This lesson follows a nanobody against the EthD family reductase from Syntrophomonadaceae bacterium.

Target sequence: MVKIGSFYPNGEGATFDMKYYCEVYVPLLREWFGEALKKVVVDQGIYGGEPDAPPFFRAMGQFYFDTEEEGVSAYFSNLSKMAVERPNFTNITPIIQISQVIVEE
Starting nanobody sequence: QVQLQESGGGLVQPGGSLRLSCAASGSSVSKNFLGWYRQPPGKQREWVATITTSGLLVYADSVKGRFAISRDNAKNTVYLQMNDLKPEDTAVYYCNAVNSRGPSWGQGTQVTVSS

Here is the predicted structure of the unmutated complex.
Amino acid sequence: MVKIGSFYPNGEGATFDMKYYCEVYVPLLREWFGEALKKVVVDQGIYGGEPDAPPFFRAMGQFYFDTEEEGVSAYFSNLSKMAVERPNFTNITPIIQISQVIVEE
Amino acid sequence: QVQLQESGGGLVQPGGSLRLSCAASGSSVSKNFLGWYRQPPGKQREWVATITTSGLLVYADSVKGRFAISRDNAKNTVYLQMNDLKPEDTAVYYCNAVNSRGPSWGQGTQVTVSS
Repeated sequence: MVKIGSFYPNGEGATFDMKYYCEVYVPLLREWFGEALKKVVVDQGIYGGEPDAPPFFRAMGQFYFDTEEEGVSAYFSNLSKMAVERPNFTNITPIIQISQVIVEE
Repeated sequence: QVQLQESGGGLVQPGGSLRLSCAASGSSVSKNFLGWYRQPPGKQREWVATITTSGLLVYADSVKGRFAISRDNAKNTVYLQMNDLKPEDTAVYYCNAVNSRGPSWGQGTQVTVSS
């Protein structure tokens, strides 16, 4: 199982519309990625792991696929559609990481 | 930012071949996800192929078995070998590089497949 992580860094002037992301954007991703998308986890940043630290990420979207090939295909075939939608919920450029899931309980 | 310049487009007959090149500057191709996209006349830009930083090659179903993406790290260049070309392959082809700062695009090169 592979995960494509979308991480939205926190910072001065950063905005993120979690309602739009969850209610509009995630459903669009389910439509575009189709049956390849097995699981979605969305996180909202609360705070950092140190005293008085703000969250390092305002939000995180985690999208799970059975294989790296399916994940890469789904993500890059929809790159332009995602770019068109991103301004509707954020001014943050996400950091993308593709990861192998090693443990899932 | 990564700067990308495509070349190698042209007019070719059905069944013919072309090789597209994309010269990159401002970042090593080995540090980027590299891809080719195309925009057919009157249609939206569509994905063709990607090579990941680990070297995984992924293709759209419409070109699988006919097209081959590759890279040359020493020349900082990515290629698209297009074989058995069909009229529906007619499009402007764009090179794409994706890294932590987001995607970068070339200006495109025209490929026309016509008898």

Every structure and every binding outcome below was computed from modeled complexes of target and binder, not measured in a laboratory. Residues are numbered sequentially along each chain, not by an antibody numbering scheme.

## Round 1: Arg101Tyr

Given Arg101Tyr, the binder was predicted to bind the target better. The swap was kept, and the new design became the running best.

Position 101 lies in CDR3, the third of the binder's variable loops. Before the swap, arginine only grazed the target's Thr93, a loop residue. Tyrosine did the same. It replaced a positive charge with an aromatic ring, but the modeled contacts were so alike that they don't explain the gain.

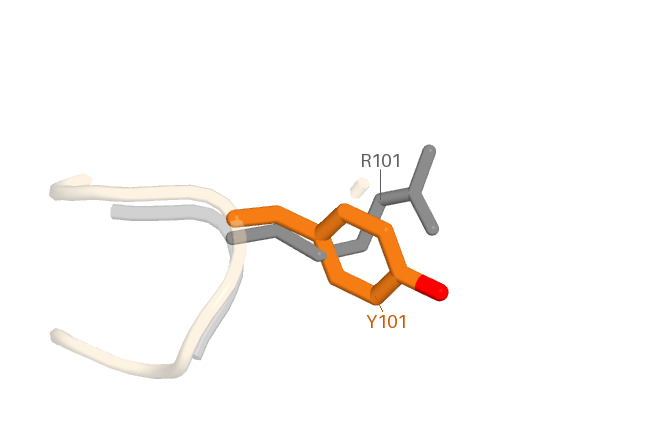
Close-up of Arg101Tyr, with the old side chain in gray and the new one in orange; no target residue, which would be blue, is close enough to be drawn. In every panel, a dashed line is a polar contact in that particular model; some don't hold up in repeat predictions, and the text doesn't count them.

## Round 2: Val98Phe with Pro103Tyr

In the computational screen, Val98Phe together with Pro103Tyr was predicted to strengthen binding. Both swaps were carried forward.

Both positions are in CDR3. Val98 had touched only the target's Phe76, whereas Phe98 reached Tyr75, Phe76, Leu79 and Ile96. Pro103 had made no lasting contact, and Tyr103 now lay against Leu79. Nearby, the binder's Ser100 gained two hydrogen bonds to the backbone of Ile96, one from its own backbone and one from its side chain, and Tyr101 settled against Ile95. In CDR2, Thr50 lost its contact with Phe76 and Thr52 its contact with Val72. The larger aromatic side chains probably helped by covering more of a greasy surface, though the pair can't be separated here.

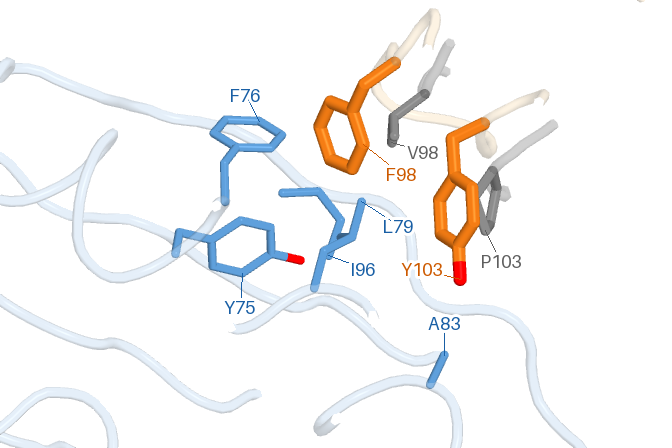
Close-up of Val98Phe and Pro103Tyr, with target residues Tyr75, Phe76, Leu79, Ala83 and Ile96.

## Round 3: Val58Glu with Ser100Tyr

The variant carrying Val58Glu and Ser100Tyr was scored against the running best, and its predicted binding was judged far worse. The running best stayed as it was.

Val58, in CDR2, had rested against the target's Glu69, Val72 and Ser73. Glu58 kept the first two contacts and formed a hydrogen bond with Ser73. At position 100, tyrosine touched Ile95, but both of serine's hydrogen bonds to Ile96 disappeared. Losing those bonds may have contributed, but this round alone can't divide the blame between the two swaps.

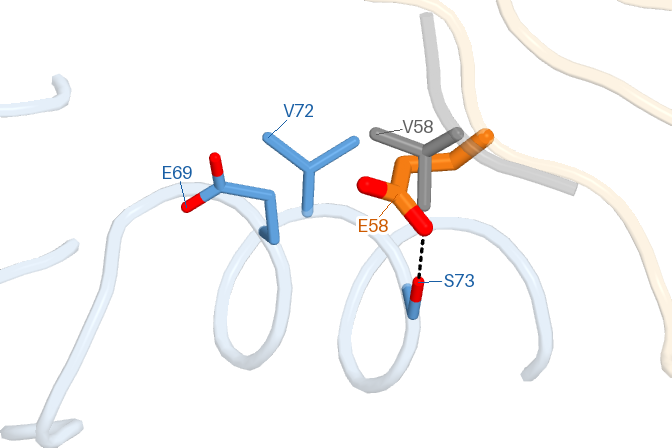
Close-up of Val58Glu, with target residues Glu69, Val72 and Ser73.

## Round 4: Ser54Asp with Val58Asn

Summary line: Ser54Asp with Val58Asn, and predicted binding to the target. Direction: sharply downward. Neither swap was kept.

Both residues belong to CDR2. In the running best, Ser54 lightly brushed the target's Glu68, while Val58 sat against Glu69, Val72 and Ser73. The model of the variant did not settle into a reliable pose, so its new contacts can't be read. A plausible reason is that aspartate brought a negative charge close to a target surface that already carries Glu68 and Glu69. Asparagine, more polar than valine, may have added to the harm.

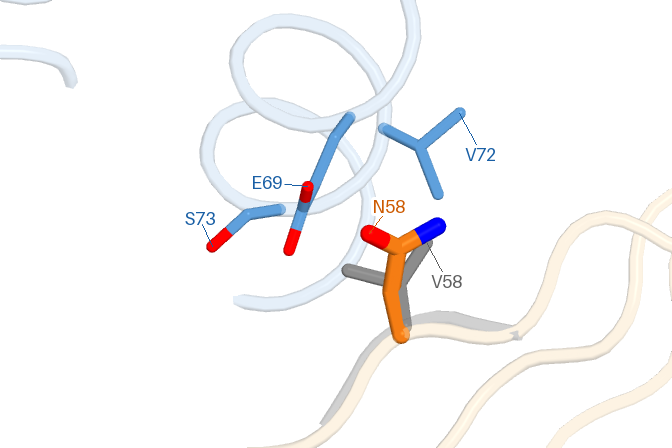
Close-up of Val58Asn laid onto the earlier design's pose, with target residues Glu69, Val72 and Ser73.

## Round 5: Phe33Tyr with Leu57Lys

If the binder was given Phe33Tyr and Leu57Lys, it was expected to bind the target better. Both swaps entered the running best.

Phe33, in CDR1, had been in contact with the target's Phe76 and Ile98. Tyr33 kept both contacts and added a hydrogen bond to Glu68. Position 57, in CDR2, had no lasting contact with the target either before or after the swap. Tyrosine's hydroxyl offers a likely reason for the gain, since it let an aromatic residue also satisfy a polar neighbor. The share owed to Lys57 remains unknown.

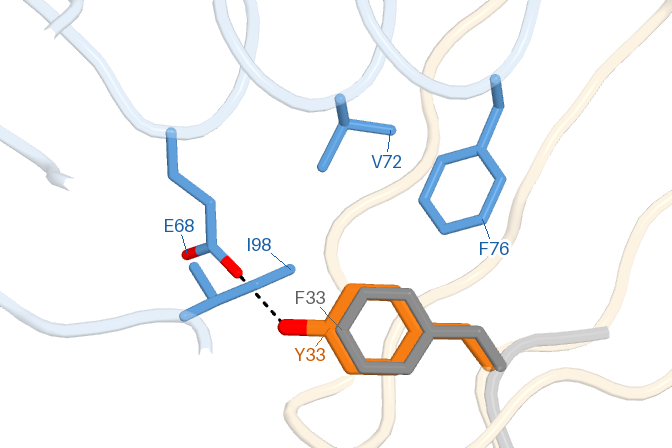
Close-up of Phe33Tyr, with target residues Glu68, Val72, Phe76 and Ile98.

## Round 6: Val58Arg with Ser100Met

In the computational screen, Val58Arg with Ser100Met was predicted to weaken binding by a wide margin. The running best was unchanged.

Val58 still lay against the target's Glu69, Val72 and Ser73, and Ser100 still held its two hydrogen bonds to the backbone of Ile96. The variant gave no dependable pose, so the fate of these contacts is unclear. Methionine's side chain can't form the hydrogen bond that serine's made, which may be part of the problem. Arginine's opposite charge to Glu69 was evidently not enough to rescue the pair.

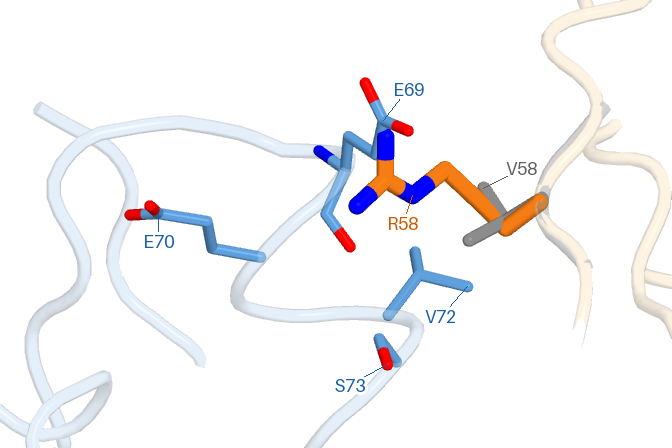
Close-up of Val58Arg laid onto the earlier design's pose, with target residues Glu69, Glu70, Val72 and Ser73.

## Round 7: Thr52His

The Thr52His variant was scored against the running best, and its predicted binding was judged far worse. Thr52 was retained.

This CDR2 threonine made only light contact with the target's Glu68 and Val72, and histidine made no lasting contact at all. The surroundings shifted too: Val58 lost Val72 and Ser73, and Tyr103 lost Leu79. In partial exchange, Tyr33 gained Val72, Thr50 gained Phe76 and Leu56 gained Glu69. The likeliest reading is that the bulkier histidine disturbed its neighbors, so a residue with few contacts of its own can still matter.

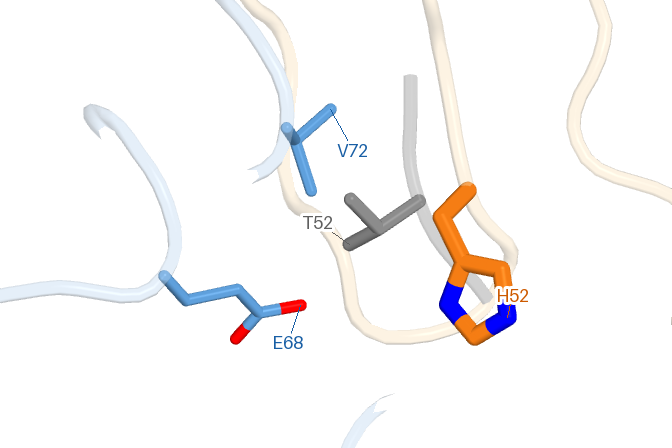
Close-up of Thr52His, with target residues Glu68 and Val72.

## Round 8: Tyr33Trp with Thr50Ile

Summary line: Tyr33Trp with Thr50Ile, and predicted binding to the target. Direction: steeply downward. The running best kept Tyr33 and Thr50.

In CDR1, Trp33 held on to the target's Phe76 and Ile98 and added Val72, but lost the hydrogen bond to Glu68. In CDR2, Thr50 had touched Val72, and Ile50 touched Phe76 instead. The lost hydrogen bond may help explain the drop, although the effect of Ile50 can't be ruled out.

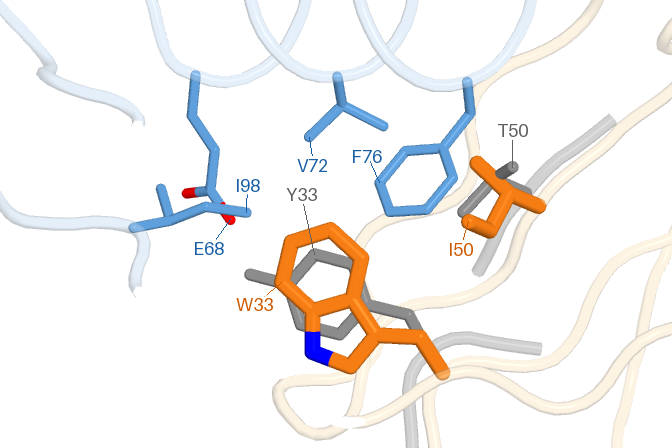
Close-up of Tyr33Trp and Thr50Ile, with target residues Glu68, Val72, Phe76 and Ile98.

## Round 9: Ser30Arg with Ser54Lys

Given Ser30Arg and Ser54Lys, the binder was predicted to bind the target better. Both swaps joined the running best.

Position 30 is in CDR1 and position 54 in CDR2. Neither the old serines nor the new side chains made lasting contact with the target; the only listed change was that Thr50 now also touched Phe76. One possible reason is long-range attraction between the added positive charges and the target's acidic residues, such as Glu68 and Glu69. The contacts themselves don't show this, and the two swaps were not tested apart.

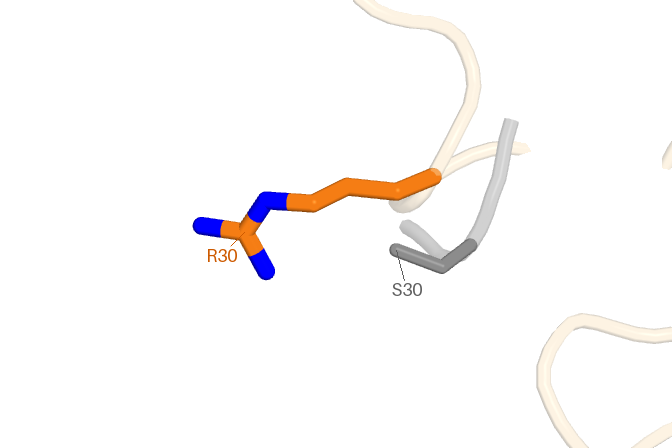
Close-up of Ser30Arg; no target residue is close enough to be drawn.

## Round 10: Phe98Val

In the computational screen, Phe98Val was predicted to weaken binding. Phe98 stayed in the running best.

This swap undid one half of round 2 by itself. Phe98 had been in contact with the target's Tyr75, Phe76, Leu79 and Ile96, and Val98 kept only Phe76. The smaller side chain probably covered too little of this hydrophobic patch. The result also suggests that phenylalanine contributed to the earlier gain.

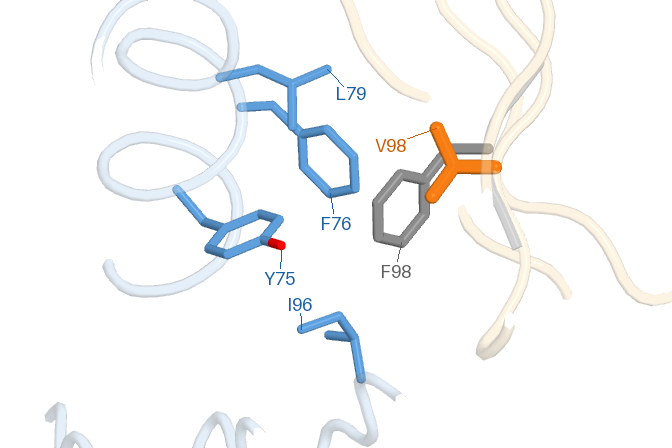
Close-up of Phe98Val, with target residues Tyr75, Phe76, Leu79 and Ile96.

## Round 11: Val58Tyr with Phe98Val

The variant with Val58Tyr and Phe98Val was scored against the running best, and its predicted binding was judged far worse. Neither swap was adopted.

The model gave no trustworthy pose, so there are no new contacts to compare with those of Val58 on the target's Glu69, Val72 and Ser73, or with the wide hydrophobic contact of Phe98. Phe98Val alone had brought a smaller predicted loss, so Tyr58 probably added harm of its own, perhaps because it is much larger than valine.

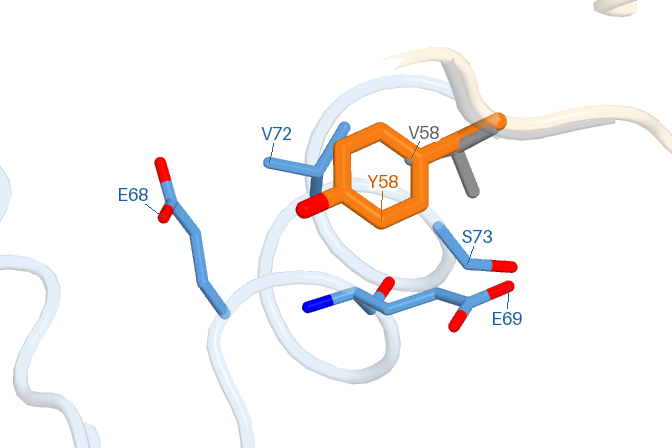
Close-up of Val58Tyr laid onto the earlier design's pose, with target residues Glu68, Glu69, Val72 and Ser73.

## Round 12: Phe98Val with Tyr101Leu

Summary line: Phe98Val with Tyr101Leu, and predicted binding to the target. Direction: strongly downward. The running best was left alone.

Val98 again kept only Phe76. Tyr101 had rested against the target's Ile95, while Leu101 merely grazed Thr93. Two hydrogen bonds also vanished: Tyr33 to Glu68, and the Ser100 side chain to the backbone of Ile96. Since the drop exceeded that of Phe98Val alone, losing the aromatic ring at 101 probably made matters worse.

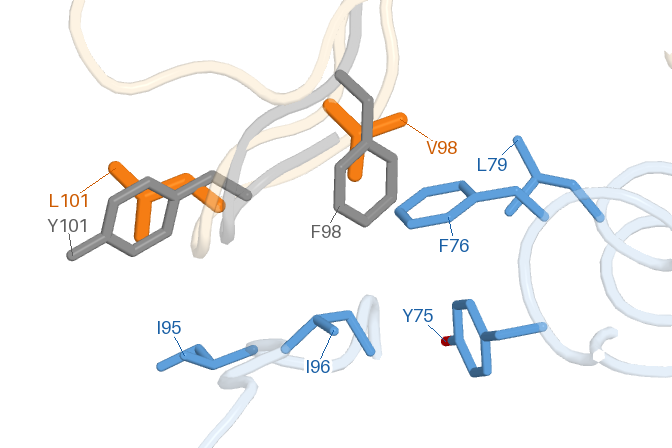
Close-up of Phe98Val and Tyr101Leu, with target residues Tyr75, Phe76, Leu79, Ile95 and Ile96.

## Round 13: Tyr101Glu

Given Tyr101Glu, the binder was expected to bind the target far worse. Tyr101 was retained.

Here position 101 was tested alone. Glutamate lost the contact with the target's Ile95 and only skimmed Thr93. The Ser100 side chain also lost its hydrogen bond to the backbone of Ile96. A charged side chain is a likely mismatch for a hydrophobic neighbor such as Ile95.

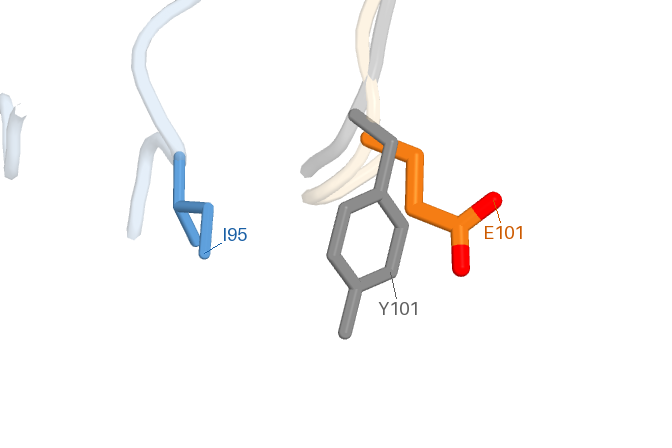
Close-up of Tyr101Glu, with target residue Ile95.

## Round 14: Thr52Ser with Phe98Trp

In the computational screen, Thr52Ser with Phe98Trp was predicted to leave binding about the same. The running best therefore stood.

Ser52 touched the target's Glu68 as lightly as Thr52 had. Trp98 kept Tyr75, Phe76 and Ile96, but exchanged Leu79 for Ile98. Tryptophan is also large and aromatic, which may be why it served about as well as phenylalanine.

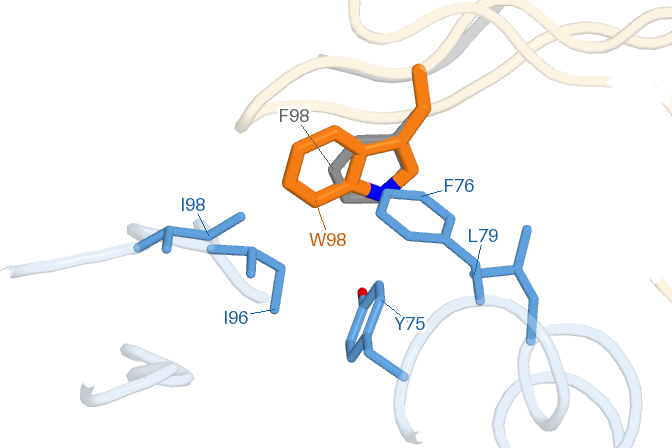
Close-up of Phe98Trp, with target residues Tyr75, Phe76, Leu79, Ile96 and Ile98.

## Round 15: Val58Glu

The Val58Glu variant was scored against the running best, and its predicted binding was judged worse. Val58 remained.

This round isolated one of the swaps from round 3. Glu58 again kept the target's Glu69 and Val72 and made a hydrogen bond with Ser73, yet that bond did not make up for the change. The probable cost was placing a negative charge beside Glu69.

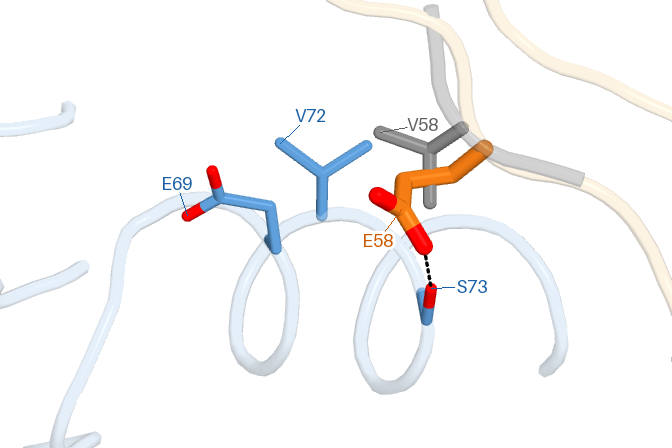
Close-up of Val58Glu, with target residues Glu69, Val72 and Ser73.

## Round 16: Thr52Ser with Tyr103Arg

Summary line: Thr52Ser with Tyr103Arg, and predicted binding to the target. Direction: far downward. Neither swap was kept.

Ser52 again touched Glu68 only lightly. Tyr103 had lain against the target's Leu79, which Arg103 barely reached, while Tyr33 gained Val72. Thr52Ser had been part of a neutral pair in round 14, so Arg103 is the likelier culprit: a charged side chain suits Leu79 poorly.

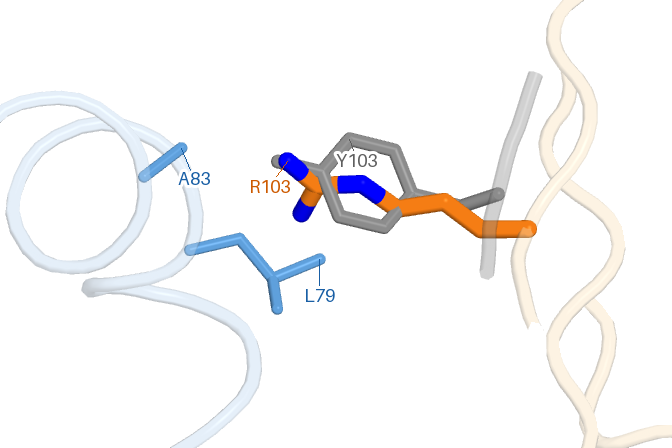
Close-up of Tyr103Arg, with target residues Leu79 and Ala83.

The overall best was therefore the design from round 9, predicted to bind far better than the starting nanobody. It carries Ser30Arg, Phe33Tyr, Ser54Lys, Leu57Lys, Val98Phe, Arg101Tyr and Pro103Tyr.

Final nanobody sequence: QVQLQESGGGLVQPGGSLRLSCAASGSSVRKNYLGWYRQPPGKQREWVATITTKGLKVYADSVKGRFAISRDNAKNTVYLQMNDLKPEDTAVYYCNAFNSYGYSWGQGTQVTVSS

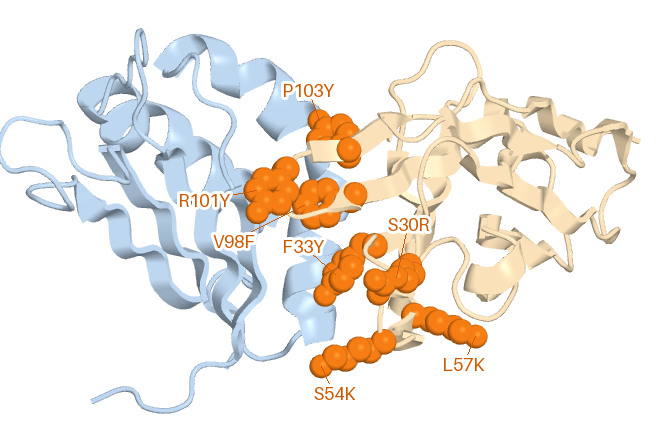
The whole final complex, with the target in pale blue, the binder in pale orange, and the side chains that differ from the start shown as orange spheres.

## What this target wants from a binder

The predictions favor a binder that covers the hydrophobic surface formed by the target's Val72, Tyr75, Phe76, Leu79, Ile95, Ile96 and Ile98, while respecting the acidic residues at its edge.

CDR3 carries much of this. Position 98 favors a large aromatic residue: phenylalanine served well, tryptophan looked equivalent in a paired test, and valine was too small. Position 101 favors tyrosine; glutamate was clearly unfavorable, and leucine probably was too. Tyrosine also looks best at 103, though every test there came with a second swap. Ser100 is worth keeping for its hydrogen bonds to Ile96, but its replacements were only tried alongside changes at 58.

In CDR1, position 33 favors tyrosine, which combines hydrophobic contact with a hydrogen bond to Glu68. In CDR2, position 58 favors valine. Glutamate was worse there on its own, while asparagine, arginine and tyrosine all appeared in pairs that did badly. Position 52 favors a small residue: histidine was costly, whereas serine seemed tolerable.

Positive charge at 30, 54 and 57 appeared in improved designs, but always in pairs and without lasting contacts, so that lesson is tentative. The clearest things to avoid are negative charge at 58 or 101, and shrinking the aromatic side chain at 98.